# A nanobody against the protein component of ribonuclease P

An arginine, long and positively charged, stands on a strand of our target, the protein component of bacterial ribonuclease P. The binder is a nanobody whose three CDR loops meet this arginine and its surroundings. All structures and binding outcomes here come from computation rather than measurement.

Target sequence: MNPLKGNKKIDFLFEKGVRFSSEFVRCVFLKQETDELFYVVSVPKKSFPRAVDRNKIKRRLREILRKNDGVFKKNGFGWYMIIYTHSSFVDFDLLDKDVCSLFKK

Starting nanobody: QVQLVESGGGPVEAGGSLRLSCAASGRTFSGMPLAWFRQAPGKEREFLSVLDLFDGSTSIADSVKGRFTMSRDPAKITVYLQMNGLKPEDTAVYYCAASRNFRSGGAPRPEDYDDWGQGTQVTVSS

Predicted structure:
């Protein structure tokens, strides 16, 4: 799983991507003609003013994304933005399950 | 569980207006979709509109587009359905519904919603 880089790509993803939401996160996905997965994670400053708190959540999200490649591959290849939408910390196992539930119907 | 309470229904003359309210409480979250459906006697539940609590965006069914609008109270988890130009065929029980998951661009079905209110009756007379 590779970091998505480039402000234009990230802006385009946010503007055009299909949105999924679950209890703690929002996902924006844009299908690409590739066999790779690209990720960017976001934690809003409004909810977490301290950088250490945002970085803790970002590290947890990246770990969850890394261990769950299969869930994302089943949804599709391309660009993924994962936004933390909860106002407080959640247990790692709860966050992991929540991220894995994103693409259920 | 999310508790949903509809209000604002009642009798109204054709051409009139009503504003329905749905108050949500319990286990809510910022990305939770809140939707309006209605069910006329002997008919299946019909999707009317949905609001995304995260960004306030709305989608509305073609059948009521231009007459019905959905909005929210930013201070509460309360959504509204403003109904204008009411017709006798709008007579139905109106339901509020919530889902644990959201996907943009999908066709909302009653099966996609996990929690429902008890409904509020709207009766439009000729």
């Amino acid at each position: 799983m590779n970091p998505l880089k480039g402000n234009k790509k990230i802006d385009f993803l946010f503007e055009k991507g299909v949105r999924f939401s679950s209890e703690f996160v929002r996902c924006v996905f844009l299908k690409q003609e590739t066999d790779e997965l690209f990720y960017v994670v976001s934690v809003p400053k409004k909810s977490f003013p301290r950088a250490v708190d945002r970085n803790k959540i970002k590290r947890r999200l990246r770990e969850i994304l890394r261990k769950n490649d299969g869930v994302f591959k089943k949804n599709g290849f391309g660009w993924y933005m994962i936004i933390y939408t909860h106002s407080s910390f959640v247990d790692f196992d709860l966050l992991d399950k929540d991220v894995c539930s994103l693409f259920k119907k | 569980q999310v508790q949903l309470v509809e209000s604002g229904g009642g009798p109204v003359e054709a051409g009139g207006s009503l504003r329905l309210s749905c108050a949500a409480s319990g286990r809510t979250f910022s990305g939770m979709p809140l939707a309006w459906f209605r069910q006329a006697p002997g008919k299946e539940r019909e999707f009317l509109s949905v609001l995304d609590l995260f960004d306030g965006s709305t989608s509305i069914a073609d059948s009521v587009k231009g007459r019905f609008t959905m909005s929210r109270d930013p201070a509460k988890i309360t959504v509204y359905l403003q109904m204008n130009g009411l017709k006798p065929e709008d007579t139905a029980v109106y339901y509020c519904a919530a889902s644990r998951n959201f996907r943009s661009g999908g066709a909302p079905r009653p099966e996609d919603y996990d929690d429902w209110g008890q409904g509020t009756q709207v009766t439009v007379s000729s």

Numbering runs sequentially along each chain and follows no antibody scheme. Each round changes the template, the best nanobody so far, and is judged against it.

## Round 1: S104K

The binder's S104, in CDR3, lies against the target's R19 and hydrogen-bonds to its backbone. Would you call S104K a gain or a loss for binding?

A predicted loss. No reliable pose emerges, perhaps because lysine alone cannot replace serine's short hydrogen bond in this arrangement. The template stays.

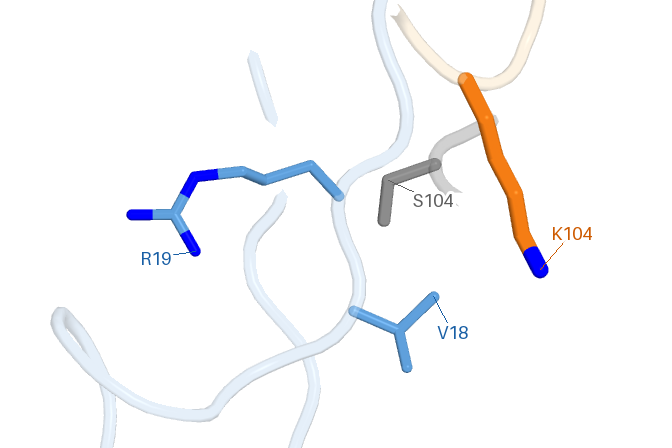
S104K beside target V18 and R19, with the old side chain gray, the new one orange and target residues blue. Here and below, any dashes link polar atoms that lie close in one sampled model; some don't hold up in repeat predictions, and the text doesn't count them.

## Round 2: N101G

The binder's N101 hydrogen-bonds to the backbone of target S21 and S101. Does predicted binding rise after N101G?

No, it falls, and the placement becomes uncertain. Glycine offers no side chain and may loosen CDR3. The change is dropped.

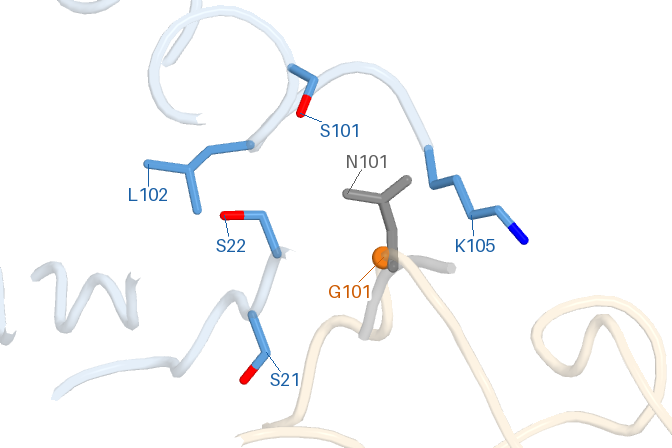
N101G near target S21, S22, S101, L102 and K105.

## Round 3: D52S

In CDR2, D52 forms a salt bridge with the target's arginine, R26. Is D52S likely to make the binder stickier?

No, it is predicted to be far less sticky. No convincing complex forms, probably because neutral serine cannot balance the arginine's charge. D52 stays.

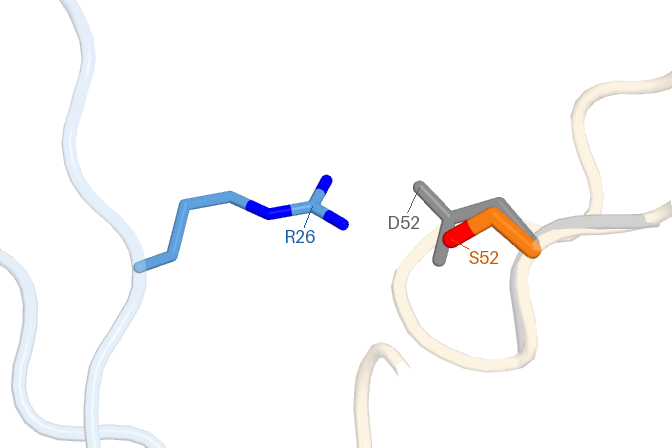
D52S laid onto the earlier pose, with target R26.

## Round 4: G31N/N101Q/S104K

In CDR1, G31 only grazes target S21 and R26. N101 bonds to the backbone of target S21 and S101, and S104 to that of R19. Is this trio a gain or a loss, in your view?

A predicted gain, and the new template. The pose shifts. N31 hydrogen-bonds with target S22, V25, R26 and T85, Q101 rests against V18 and F20, and K104 lies along F14, E15 and R19, forming a salt bridge with E15. The binder's F102 picks up a backbone bond to R19, while its R27–E23 and D55–R26 salt bridges and S30–T85 bond disappear.

Since S104K loses alone, lysine may need this shifted pose to pair with E15. No single change can be credited.

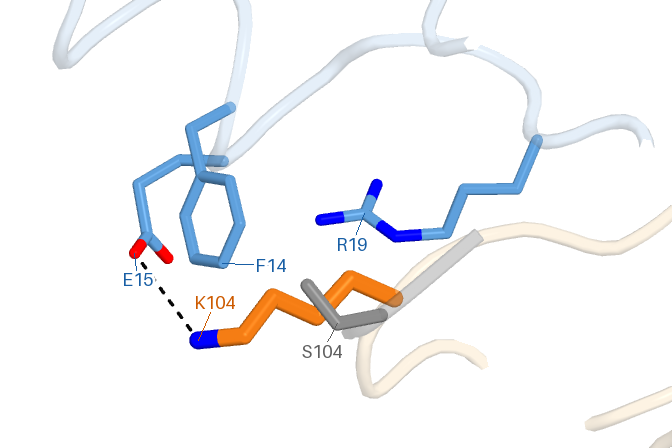
S104K with target F14, E15 and R19, the old binder laid onto the new pose.

## Round 5: S30R/R100F

The binder's S30 now has no lasting contact, and R100 just brushes target R19, F20, S21 and K105. Does computed binding rise after S30R/R100F?

No, it falls steeply, leaving no dependable pose. Such faint contacts do not explain the loss, and both changes are discarded.

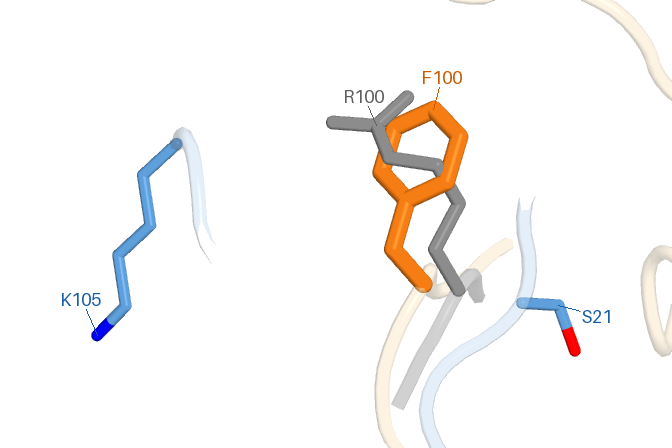
R100F near target S21 and K105.

## Round 6: F54L

The binder's F54 rests against target R26, I83 and T85. Is F54L likely to make it stickier?

No, far less sticky in the prediction, and its position is unresolved. Leucine covers less surface than a ring, which may matter with this template's CDR1. F54 stays for this round.

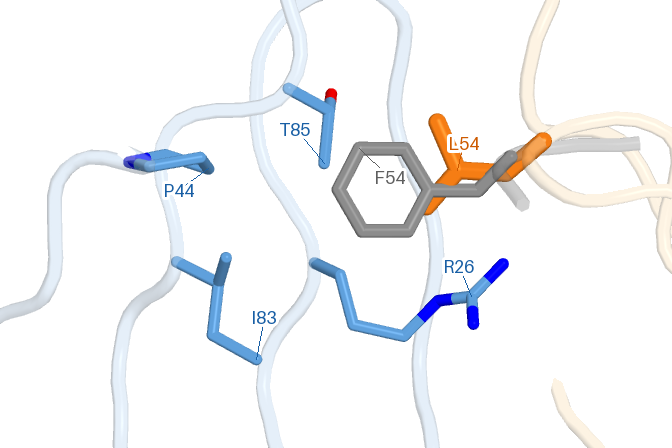
F54L among target R26, P44, I83 and T85.

## Round 7: F29V/S30R/F54L

The binder's F29 leans on target S22 and E23, S30 has no regular partner, and F54 covers R26, I83 and T85. Would you expect a gain or a loss?

A large predicted gain, which becomes the template. Neither V29 nor R30 holds a contact, and L54 touches R26 and T85. Nearby, the binder's R27 meets E23, T28 meets S22, and N31 trades its backbone partner V25 for E23.

Two of these changes appear in earlier losses. The trio may let CDR1 settle better, but the contributions cannot be separated.

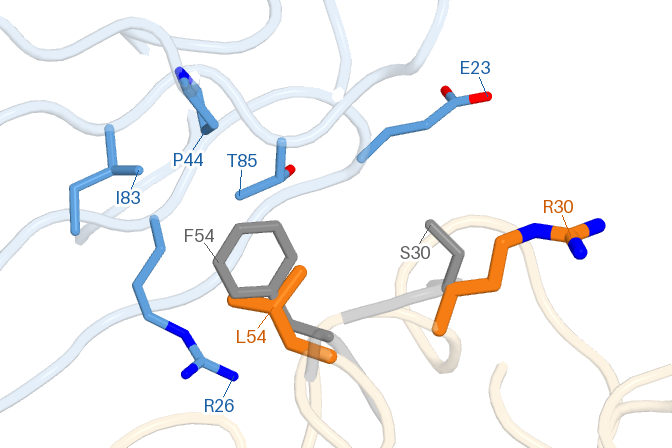
F54L and S30R with target E23, R26, P44, I83 and T85.

## Round 8: R27M/N31D/L54S

The binder's R27 touches target E23, N31 hydrogen-bonds with S21, S22, E23, R26 and T85, and L54 lies against R26 and T85. Does predicted binding rise with these changes?

No, it drops sharply, with no trustworthy pose. Aspartate lacks asparagine's hydrogen-bond donor and serine offers little nonpolar surface, so several losses may add up. The template stands.

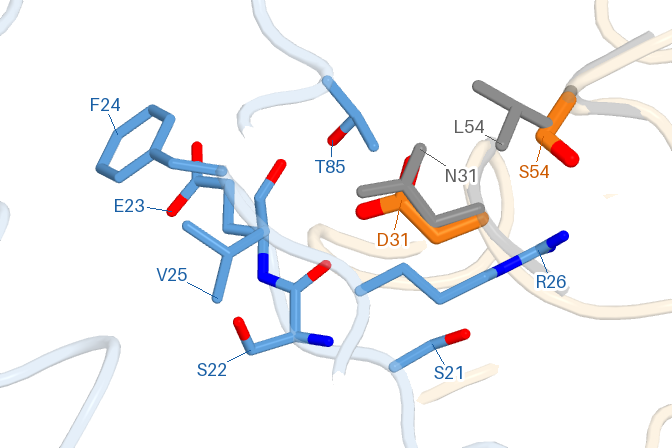
N31D and L54S laid onto the earlier pose, with target S21 through R26 and T85.

## Round 9: L34M/F102W

The binder's L34 makes no steady contact. F102 lies against target R19 and R26 and shares a backbone bond with R19. Is the pair likely to make the binder stickier?

No, likely less sticky. W102 keeps those contacts and adds S21, while M34 gains none. The contacts do not account for the decline, and the pair is set aside.

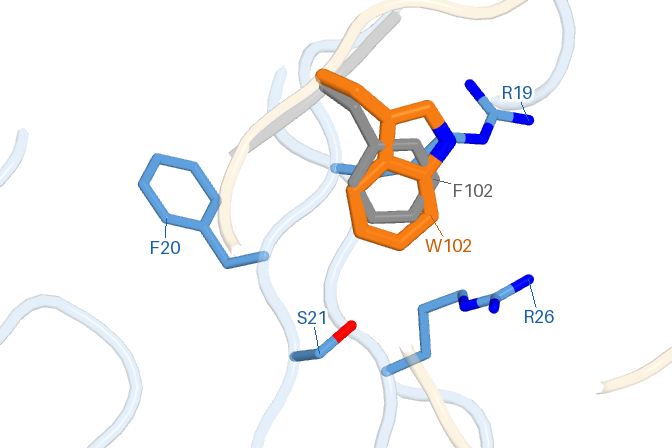
F102W with target R19, F20, S21 and R26.

## Round 10: L34M

The binder's L34, with no regular target partner, now changes alone. Is that a gain or a loss?

A predicted loss, so leucine stays. M34 makes no contact either, suggesting an effect within the nanobody. This change could be enough to explain round 9.

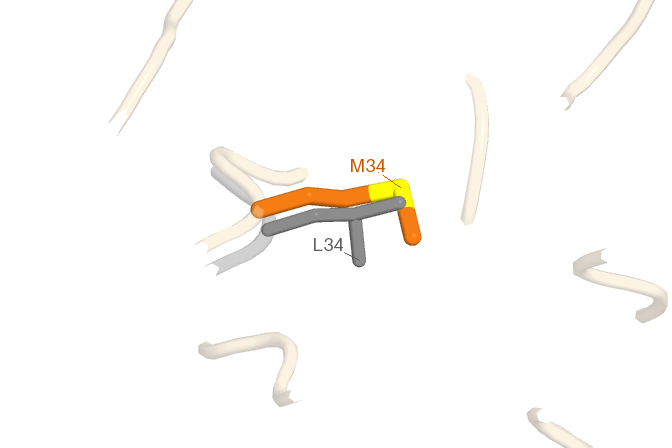
L34M, with no target residue close enough to draw.

## Round 11: L54W

The binder's L54 sits against target R26 and T85. Does modelled binding rise after L54W?

Yes, it rises, and W54 joins the template. It covers R26, I83 and T85 and hydrogen-bonds to the T85 backbone. The binder's N31 also settles against S21 and swaps its E23 bond for one to V25. Tryptophan probably suits this patch because it combines a broad face with an NH donor.

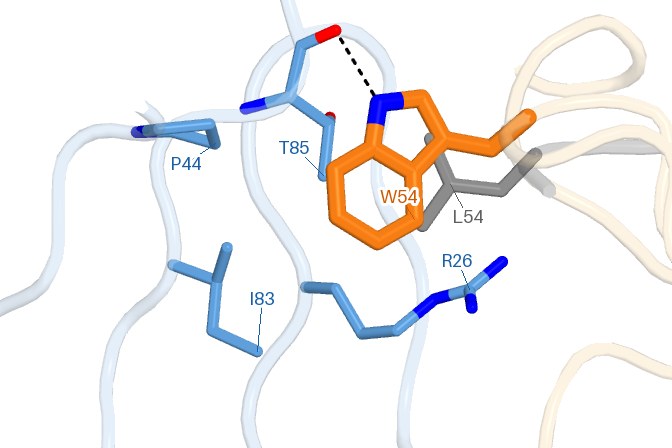
L54W among target R26, P44, I83 and T85.

## Round 12: R27Y/R100K/F102W

The binder's R27 touches target E23, R100 pairs backbone to backbone with S21, and F102 contacts R19 and R26. Are these changes likely to make it stickier?

No, weaker binding is predicted, and the template holds. All those contacts survive and W102 adds S21, so the cause is unclear. Losing the positive charge beside E23 is one possibility.

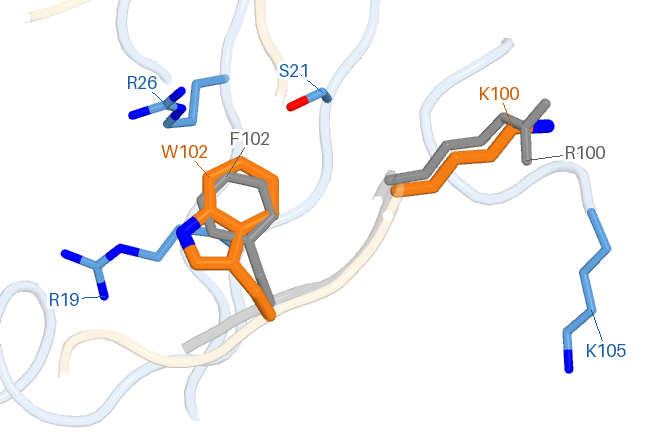
F102W and R100K with target R19, S21, R26 and K105.

## Round 13: L34M

With W54 in place, the binder's L34 still has no lasting target contact. Is L34M a gain or a loss here?

A predicted loss, and it is not kept. Methionine again finds no partner. Branched leucine may support the base of CDR1 better.

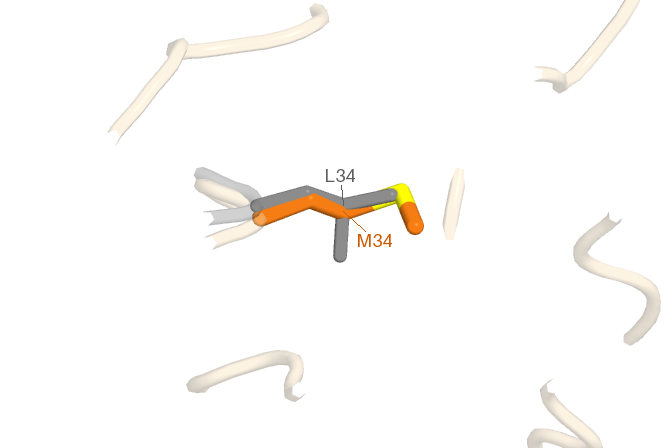
L34M, with no target residue near enough to show.

## Round 14: R27K/F102E

The binder's R27 lies against target E23, and F102 against R19 and R26. Does predicted binding rise after R27K/F102E?

No, it falls a long way, and no clear pose remains. Glutamate might seem a match for two arginines, but they may favor a flat ring here. R27K could also contribute. Neither is kept.

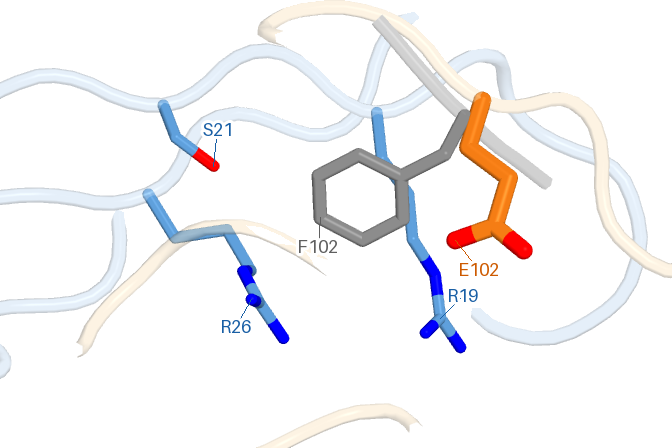
F102E with target R19, S21 and R26.

## Round 15: V29F/N31L/K104S

The binder's V29 has no steady partner, N31 bonds with target S21, S22, V25, R26 and T85, and K104 touches R19 and pairs with E15. Is this variant likely to be stickier?

No, likely far less sticky, with no settled placement. Leucine's side chain cannot hydrogen-bond and serine cannot form a salt bridge, which plausibly weakens two anchors at once. The template stays.

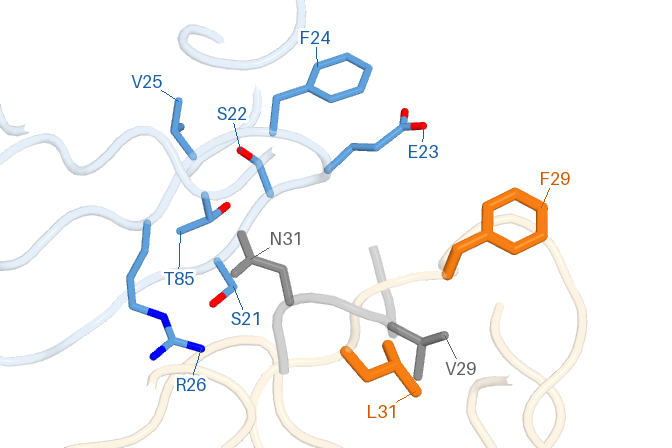
N31L and V29F laid onto the earlier pose, with target S21 through R26 and T85.

## Round 16: P33I/F102W

The binder's P33 holds no target contact, while F102 meets R19 and R26. Would you judge this pair a gain or a loss?

A predicted gain, and both changes enter the template. I33 has no steady contact, and W102 extends to S21. The binder's N31 adds a hydrogen bond to R26, and R100 adds bonds to the backbone of target S21 and K104. Replacing proline may let CDR1 adjust around the larger ring, though neither change is tested alone.

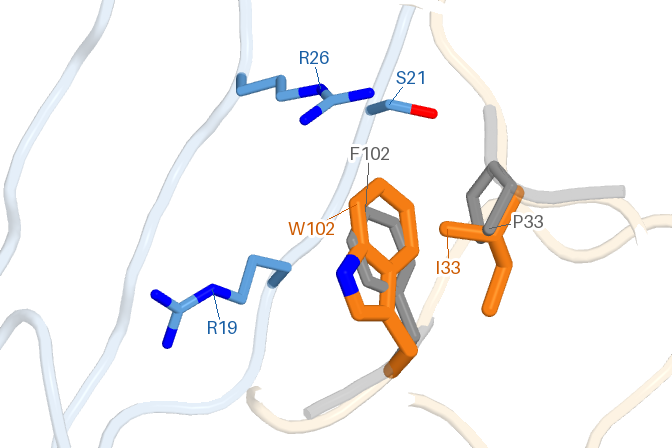
F102W and P33I with target R19, S21 and R26.

## Round 17: R27S/T28E/D52L

The binder's R27 now forms a salt bridge with target E23, T28 touches S22 and E23, and D52 pairs with R26. Does computed binding rise with these changes?

No, it falls heavily. In a different pose, S27 bonds to target K16, E28 touches F12 and K16, and L52 has no stable partner. Removing both salt bridges probably unseats the binder. The variant is dropped.

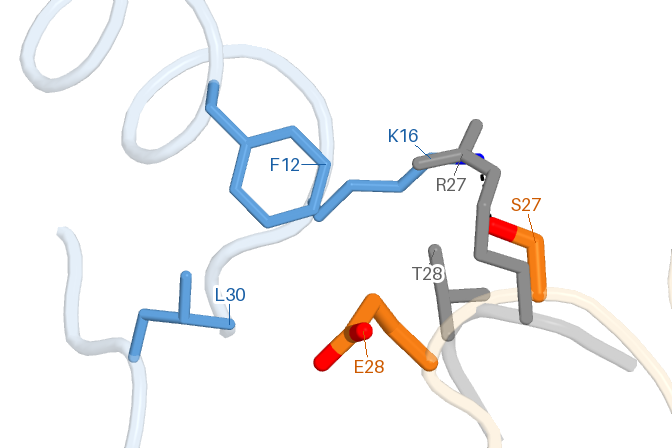
T28E and R27S with target F12, K16 and L30, the old binder laid onto the new pose.

## Round 18: N31G/W54R/R100N

The binder's N31 bonds with target S21, S22, V25, R26 and T85. W54 covers R26, P44 and T85, and R100 bonds to the backbone of target S21 and K104. Is this trio likely to make the binder stickier?

No, much weaker binding is expected, and the pose is undetermined. Glycine gives up N31's side-chain bonds, and R54 may repel R26. None of the changes is kept.

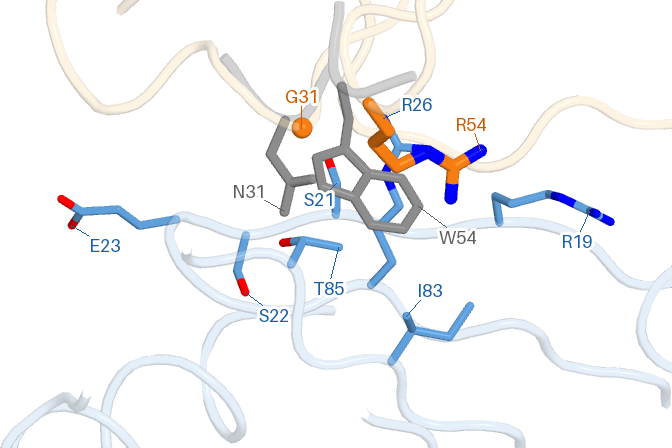
N31G and W54R laid onto the earlier pose, with target R19, S21, S22, E23, R26, I83 and T85.

## Round 19: D52R

The binder's D52 is in its salt bridge with target R26. Is D52R a gain or a loss?

A large predicted loss, so D52 stays. The binder takes another pose, with R52 bonding to the backbone of target F103. Like charges probably drive it away from R26.

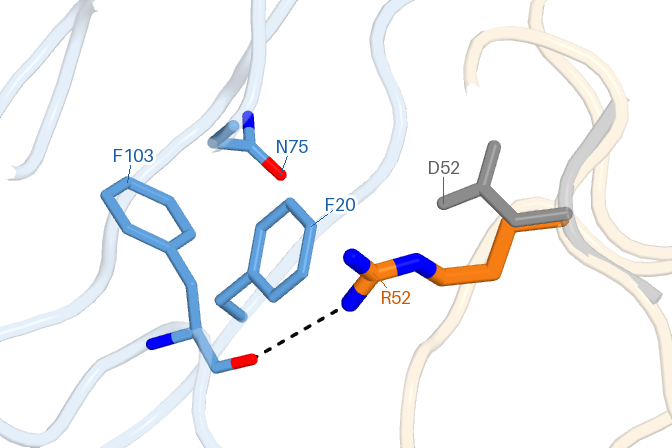
D52R with target F20, N75 and F103, the old binder laid onto the new pose.

## What this target wants

The best design comes from round 16 and carries F29V/S30R/G31N/P33I/F54W/N101Q/F102W/S104K. It is predicted to bind far better than the start, with a confidently modelled interface.

Final nanobody: QVQLVESGGGPVEAGGSLRLSCAASGRTVRNMILAWFRQAPGKEREFLSVLDLWDGSTSIADSVKGRFTMSRDPAKITVYLQMNGLKPEDTAVYYCAASRQWRKGGAPRPEDYDDWGQGTQVTVSS

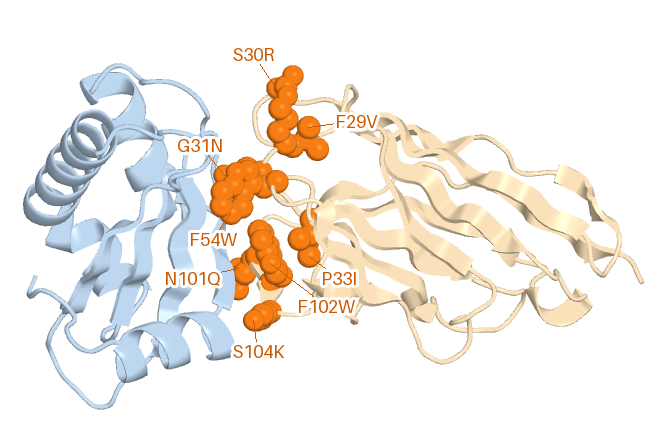
The final complex, target pale blue and binder pale orange, with side chains that differ from the start as orange spheres.

Around the target's R26, the predictions favor aspartate at binder position 52 and broad aromatic rings at 54 and 102. Tryptophan beats leucine directly at 54, while its benefit at 102 appears only alongside P33I. At binder position 31 they favor asparagine, whose amide can both donate and accept hydrogen bonds amid the target's S22, V25, R26 and T85.

At the edges, the favored design sets positive binder residues against target glutamates, R27 with E23 and K104 with E15. Its R100 and W102 pair with the backbone of the target strand at S21 and R19, and Q101 covers V18 and F20. Most of this support comes from combined changes.

The predictions argue against losing or reversing the charge at binder position 52, against glycine at 101 and against methionine at 34. Combinations that replace N31, or put serine or arginine at 54 or glutamate at 102, also fare badly. Finally, they favor judging changes in context, since S104K and F54L each lose alone yet belong to winning combinations.